# Side-chain replacements in a minibinder against a Bacillus F5/8 type C domain

The target was the F5/8 type C domain-containing protein of Bacillus sp. FJAT-27231, possibly a single domain of it, with the sequence: MTNGTWVNPQISSASYSDSYRGDPISNGQFIGWNAKSQYGWITLNFTEPQTFDSVKISAYGQPASSETYTLYKDGGIKIGQSTQMVSEAGSAFVIPVTSGTYSSLTIYVSVGVGQSWAEIQQVLLGFNN

The starting design was a 93-residue minibinder: MKKYSLDEILEAVKKFIEEEGWDNINYENPGEASDILNELLSDLGYESVEAEALDEDGNEIWITFRYKDDENLYLKIFIDKKHKKVFVDEEEQ

This is the structural model for those sequences.
Amino acid sequence: MTNGTWVNPQISSASYSDSYRGDPISNGQFIGWNAKSQYGWITLNFTEPQTFDSVKISAYGQPASSETYTLYKDGGIKIGQSTQMVSEAGSAFVIPVTSGTYSSLTIYVSVGVGQSWAEIQQVLLGFNN
Amino acid sequence: MKKYSLDEILEAVKKFIEEEGWDNINYENPGEASDILNELLSDLGYESVEAEALDEDGNEIWITFRYKDDENLYLKIFIDKKHKKVFVDEEEQ
Repeated sequence: MTNGTWVNPQISSASYSDSYRGDPISNGQFIGWNAKSQYGWITLNFTEPQTFDSVKISAYGQPASSETYTLYKDGGIKIGQSTQMVSEAGSAFVIPVTSGTYSSLTIYVSVGVGQSWAEIQQVLLGFNN
Repeated sequence: MKKYSLDEILEAVKKFIEEEGWDNINYENPGEASDILNELLSDLGYESVEAEALDEDGNEIWITFRYKDDENLYLKIFIDKKHKKVFVDEEEQ
């Protein structure tokens, strides 16, 4: 089994849908972002291309809910998806993706319950057998 | 059977929307959002299934198409008019 070596990548810029939180990038690092109400997306542009086959996401549910995370490579092509039960206390989970070297990652998150929203706190890249 | 790649579809959709104008992607009438892209996607082998807006102003739209030659193959296109973003997703049932 390949160890789950995880990298917190350097981010040159981000773009995102409407959010209840300020700038998601501080000192070149992702520091958190909230989806607007029932869904949202954030694109993280890496300072250098990143090679990975897995993405580890740490998130909170507000309130706890079933959340679907869809991941896109630069250019808007889906590379992975996972549906997770995310707690208010926080959950961390690994999403396998099509292996590759990418210049950006877009995370689209949606929640199955009307008043819930997702809060993403950490995004790590790596390899997981 | 001839099938276009997702990269080709994404580029075609982006080009088409740029030519028509992002403001002309209108969700006040759900069929109109789908109809605007319907001719393009029909030429690429897809038939429209449904469209929905995620916001009250119709700026954030999901449109679902089904591949004509495989009833289990669906193309979903996300359009964010405010940020001029398009995502494509292809799923098997």

The site lay mostly on target strands, which presented the aromatic residues Tyr39, Trp41, Tyr72 and Tyr108. It was flanked by the segment from Lys73 to Lys78 and by residues Tyr16 to Asp18. The binder met it with its first helix, strands 2 to 4 and nearby loops.

All structures and binding outcomes described here were computed, and none was measured. Each candidate was compared with the parent sequence, meaning the best design up to that point.

## The aromatic face

The replacement W62I reduced predicted binding. Binder Trp62, on strand 2, had rested against target Tyr108 and formed a hydrogen bond with it. Isoleucine has neither the broad ring nor a side-chain donor, which probably explains why the candidate could not be placed reliably on the target.

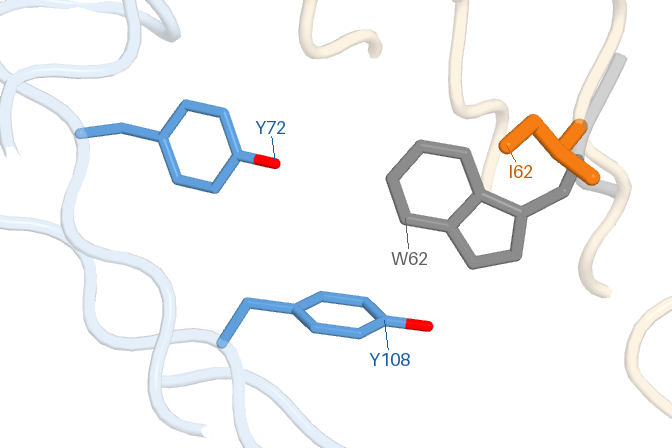
W62I near target Tyr72 and Tyr108, with the old side chain in gray, the new one in orange and target residues in blue. Each close-up shows one of several predicted models, with close polar atoms joined by dashes; the description keeps to bonds found in a majority of the models.

With F87P, the binder was predicted to bind more weakly. Its Phe87, on strand 4, had lain against target Trp41, Tyr72 and Thr106. Proline offers less nonpolar surface and lacks a backbone NH, so it may have both vacated this patch and distorted the strand. The modelled complex was uncertain.

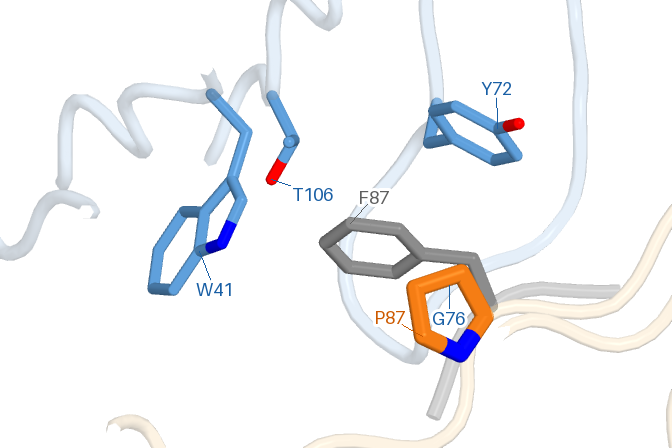
F87P laid onto the parent's pose, with target Trp41, Tyr72, Gly76 and Thr106.

D80E+F87Y also lowered predicted binding and left the binding mode unresolved. Binder Asp80, on strand 3, had touched and hydrogen-bonded to target Trp41. A longer acid could have spoiled that geometry, or the hydroxyl of the new Tyr87 could have fitted the aromatic patch poorly, but the two effects could not be separated.

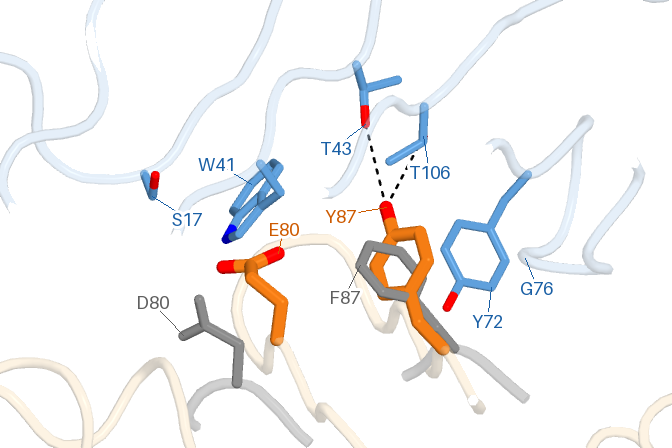
D80E+F87Y among target Ser17, Trp41, Thr43, Tyr72, Gly76 and Thr106.

## The flanks of the site

Predicted binding was improved by D89S, which entered the parent sequence. On binder strand 4, Asp89 had formed a salt bridge with target Lys78, whereas serine kept contact without the charge. The contacts did not explain the gain, although an exposed salt bridge can be worth little once the cost of displacing water is paid.

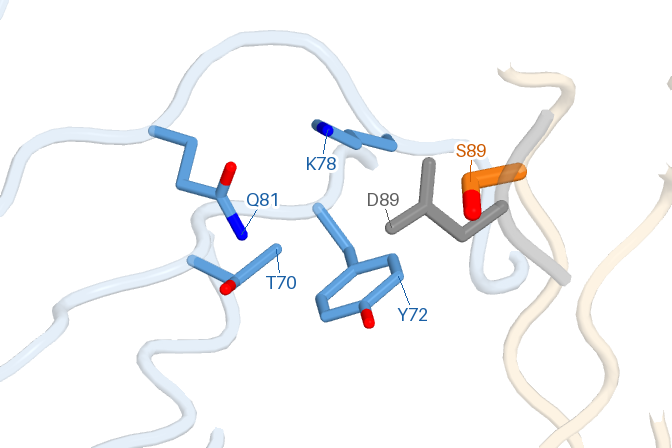
D89S beside target Thr70, Tyr72, Lys78 and Gln81.

H83Q left predicted binding essentially unchanged and was not retained. Like histidine, glutamine in this binder loop hydrogen-bonded to the backbone of target Tyr16 and touched Trp41. Contact with target Ser17 disappeared, as did the salt bridge from binder Lys82 to target Asp18, suggesting that neither contributed much.

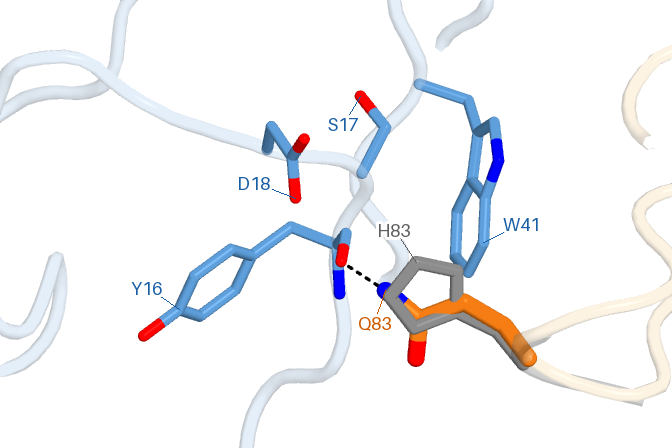
H83Q with target Tyr16, Ser17, Asp18 and Trp41.

The D7E candidate was predicted to bind more tightly and became the parent sequence. From the binder's first helix, Asp7 had only grazed target Lys73 and Ile77. Glutamate formed a salt bridge with Lys73 and lay against Ile77, its extra methylene apparently supplying the necessary reach.

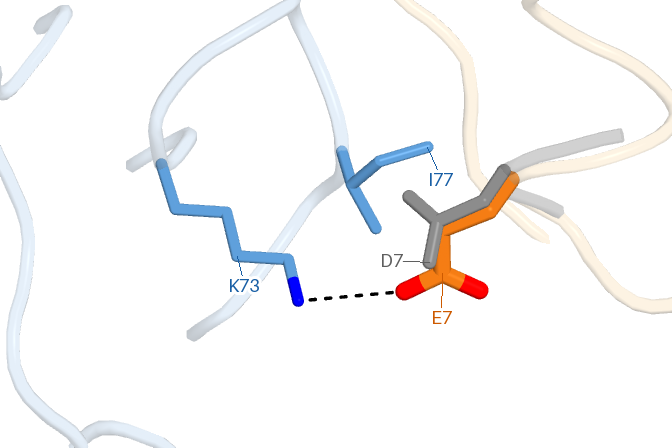
D7E facing target Lys73 and Ile77.

## Contacts around Trp41

F87E caused a large reduction in predicted binding, and no dependable complex emerged. A carboxylate took the place of the binder ring that had met target Trp41, Tyr72 and Thr106. Burying a charge against this largely nonpolar surface was probably costly.

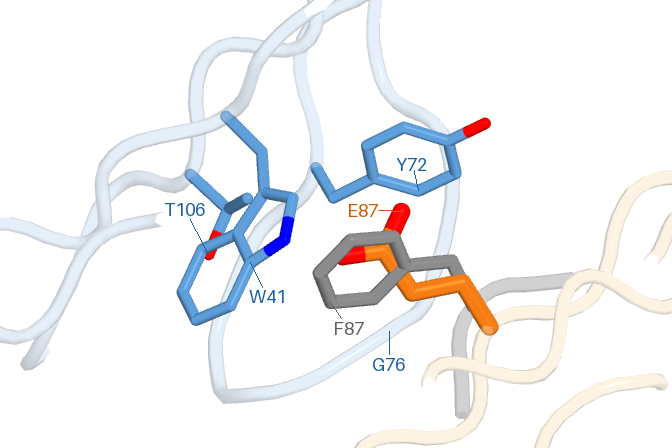
F87E with target Trp41, Tyr72, Gly76 and Thr106.

The binder carrying D80I was predicted to bind far more weakly. Isoleucine still touched target Trp41 but could not reproduce the aspartate's hydrogen bond. Elsewhere, binder Glu60 left target Tyr39 to hydrogen-bond with Trp41, and the Lys82 salt bridge to target Asp18 was lost. Binder Leu54 gained a backbone hydrogen bond to Tyr39 and contact with Tyr108, without rescuing the outcome. The rearrangement suggested that Asp80 helped to hold this region in register.

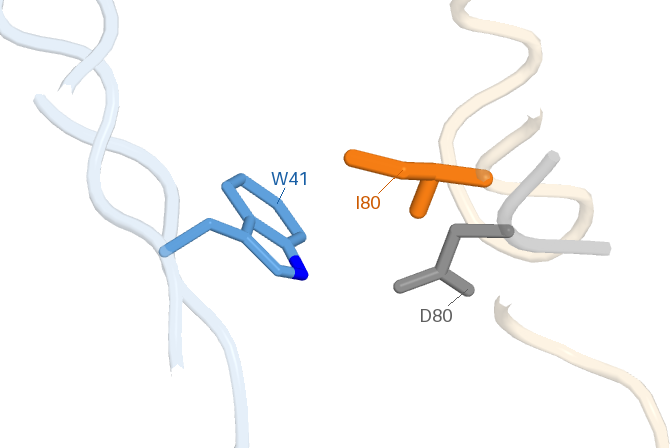
D80I next to target Trp41.

## The segment from Gly75 to Lys78

Predicted binding fell sharply with S89V. Binder Ser89 had contacted target Lys78, but the valine candidate had no reliable placement. Since both aspartate and serine were accommodated, the position may have needed a polar group or lacked room for branching next to the backbone.

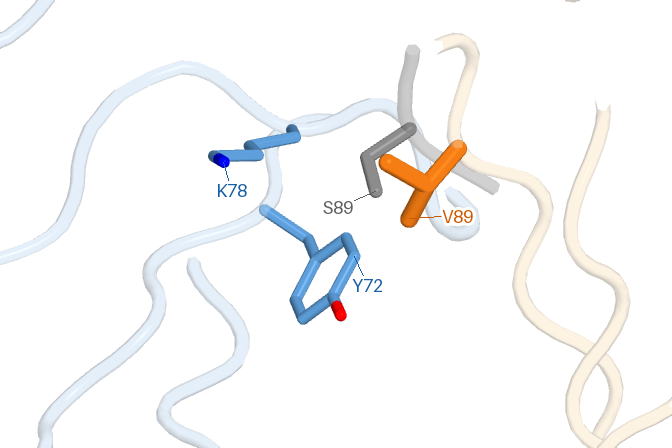
S89V near target Tyr72 and Lys78.

For L10Q, predicted binding was greatly reduced and the complex was poorly defined. Leu10, in the binder's first helix, had covered target Gly75, Gly76 and Ile77. Glycines let a nonpolar side chain approach the backbone closely, and a polar amide was presumably a poor substitute in so snug a space.

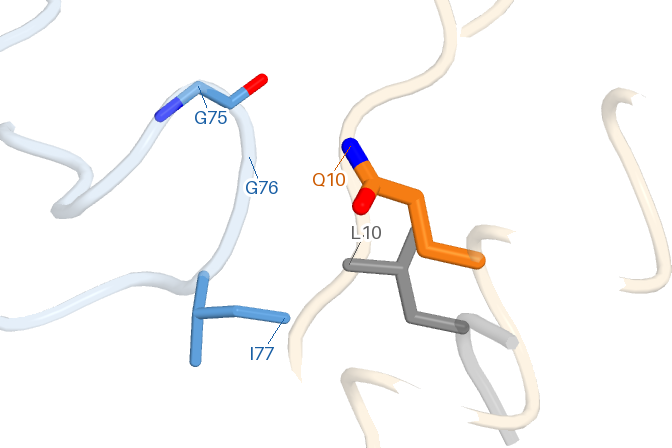
L10Q opposite target Gly75, Gly76 and Ile77.

V88I improved predicted binding and was carried forward. The backbone hydrogen bonds joining this residue of binder strand 4 to target Gly76 and Lys78 persisted, while the valine's contact with Ile77 was not seen for isoleucine in this model. The contacts thus left the gain unexplained. Isoleucine may have preserved the strand's shape while filling nearby space better.

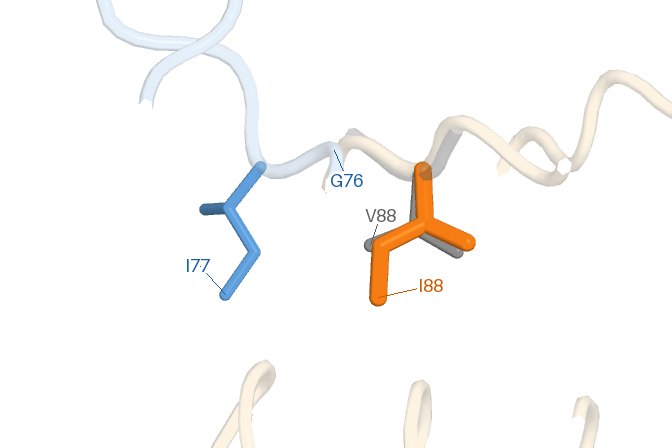
V88I alongside target Gly76 and Ile77.

## The rim at Tyr39

E60Q made no appreciable difference to predicted binding and was not adopted. Glu60, on binder strand 2, had leaned on target Tyr39 and hydrogen-bonded to it, whereas glutamine only brushed Tyr39 and Ser17. That hydrogen bond therefore appeared dispensable.

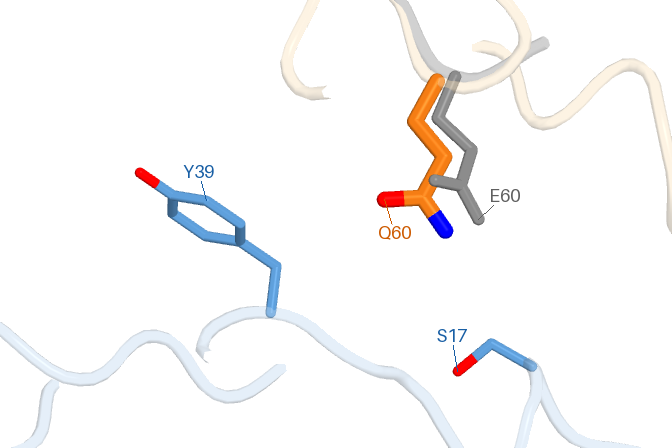
E60Q near target Ser17 and Tyr39.

## Strand 4 and its surroundings

F87E+I88S was predicted to bind much more weakly, with no trustworthy arrangement of the two chains. It put a charge on the target's aromatic patch and shrank the binder residue that paired with target Gly76 and Lys78. F87E alone had been very damaging in an earlier parent, so the serine's own effect remained unknown.

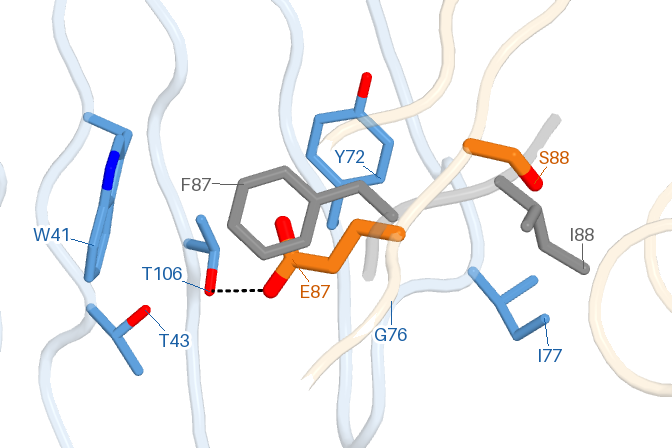
F87E+I88S with target Trp41, Thr43, Tyr72, Gly76, Ile77 and Thr106.

With K82Y+F87L, predicted binding was improved, and both replacements joined the parent sequence. Binder Leu87 gave up the phenylalanine's contact with target Trp41, kept Tyr72 and Thr106, and added Gly76 and Tyr108. In the binder loop, Tyr82 lost the lysine's salt bridge to target Asp18 and found no lasting partner, while Lys85 moved its hydrogen bond from target Ser15 to Thr43. A better fit for leucine was plausible, but neither replacement was tested alone.

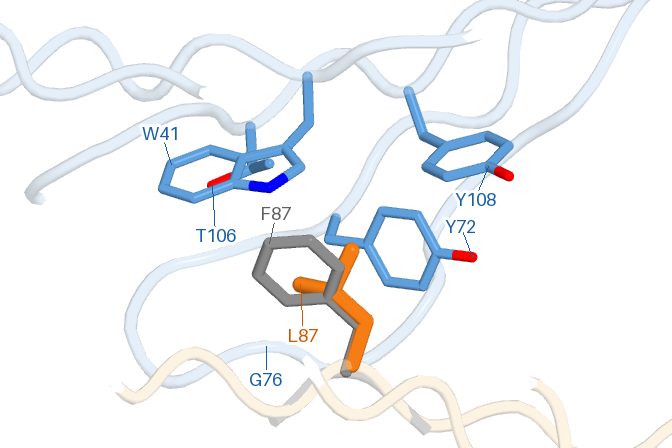
The F87L replacement among target Trp41, Tyr72, Gly76, Thr106 and Tyr108.

I88K reduced predicted binding severely and left the binder's position in doubt. In the parent sequence, Ile88 lay against target Ile77 while its backbone paired with Gly76 and Lys78. Lysine favors strands less than valine or isoleucine does, and its charge may have been unwelcome at this nonpolar junction.

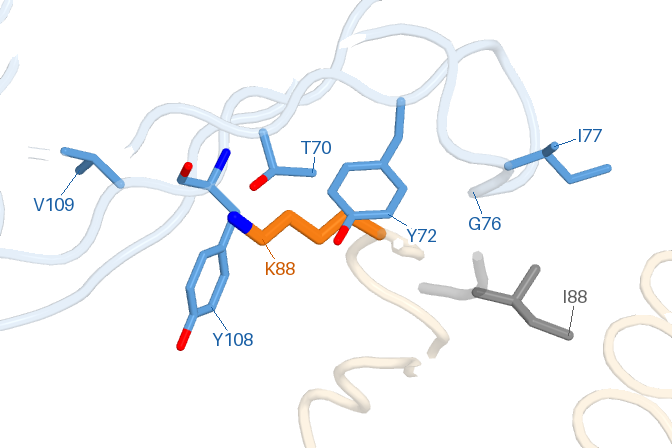
I88K laid onto the parent's pose, with target Thr70, Tyr72, Gly76, Ile77, Tyr108 and Val109.

A large loss of predicted binding followed E7W+L87H, for which no credible complex was obtained. Tryptophan removed the binder acid that had paired with target Lys73, and histidine brought a polar ring to the patch around target Tyr72 and Tyr108. Either change, or both, could have been responsible.

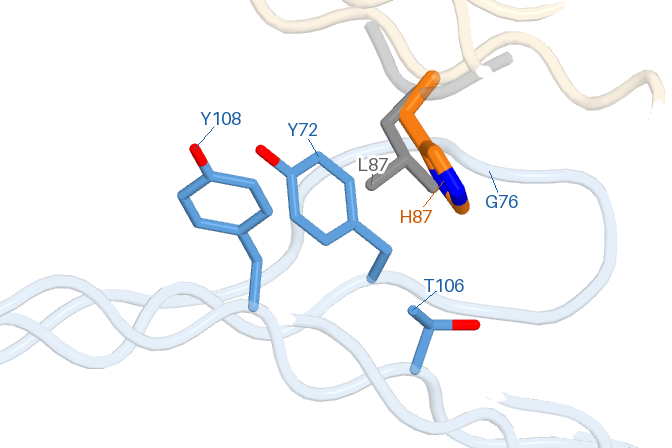
The L87H replacement laid onto the parent's pose, with target Tyr72, Gly76, Thr106 and Tyr108.

## The periphery near Tyr39 and Tyr16

Predicted binding was about the same with E60I, so the parent sequence stood. Isoleucine kept contact with target Tyr39 without a hydrogen bond, and binder Asp80 lost its close packing against target Trp41. Together with E60Q, this indicated a tolerant position.

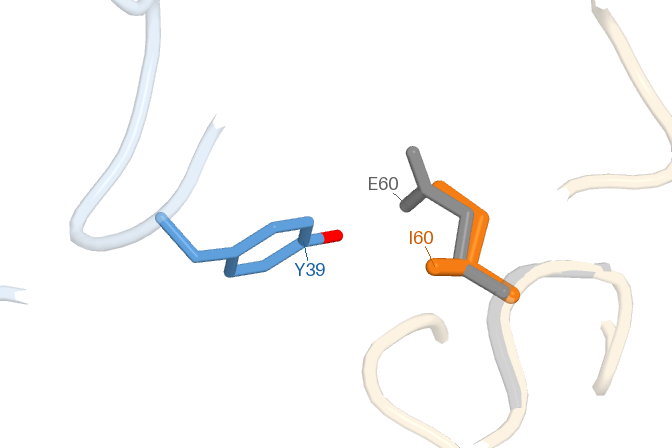
E60I beside target Tyr39.

H83N likewise left predicted binding roughly unchanged and was not kept. Asparagine in the binder loop still touched target Trp41 but lost both the hydrogen bond to the Tyr16 backbone and the Ser17 contact. Even the hydrogen bond that glutamine had preserved thus seemed unnecessary.

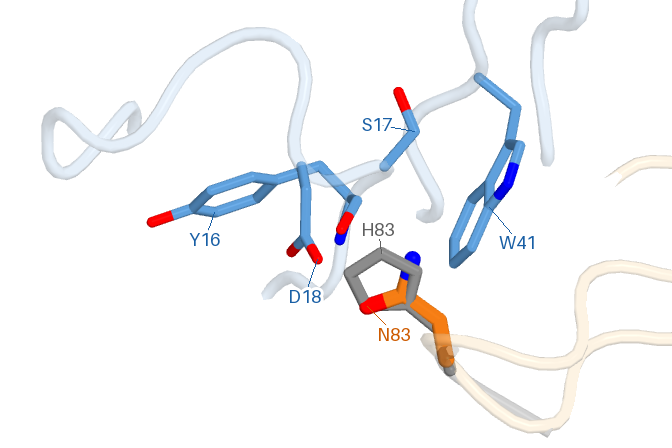
H83N with target Tyr16, Ser17, Asp18 and Trp41.

## The interface as a whole

The best design carried D7E+K82Y+F87L+V88I+D89S and was predicted to bind far more tightly than the starting design, with a confidently modelled interface.

Its sequence was: MKKYSLEEILEAVKKFIEEEGWDNINYENPGEASDILNELLSDLGYESVEAEALDEDGNEIWITFRYKDDENLYLKIFIDKYHKKVLISEEEQ

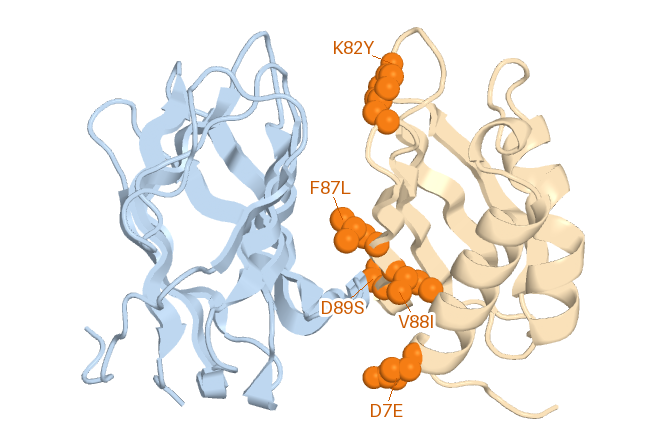
The final complex, with the target in pale blue, the binder in pale orange and side chains that differ from the start as orange spheres.

On the target's aromatic face, the predictions favored binder Trp62 against Tyr108, the hydrogen-bonding Asp80 at Trp41, and a nonpolar residue at position 87. Leucine served best there, although only tested together with Tyr82. Binder Phe78 also lay against Trp41 and Tyr108 but was never varied.

Along target Lys73 to Lys78, they favored a nonpolar Leu10 over the glycines, an acid at position 7 long enough to reach Lys73, isoleucine at the strand-pairing position 88, and a small polar serine at 89. In the final model, binder Glu91 supplied a salt bridge to Lys78, and Lys14 hydrogen-bonded to the Gly75 backbone.

Binder positions 60 and 83 tolerated the replacements tried, and the salt bridge to target Asp18 appeared expendable. The predictions argued against charge at binder positions 87 and 88, proline at 87, glutamine at 10, isoleucine at 62 or 80, and valine at 89.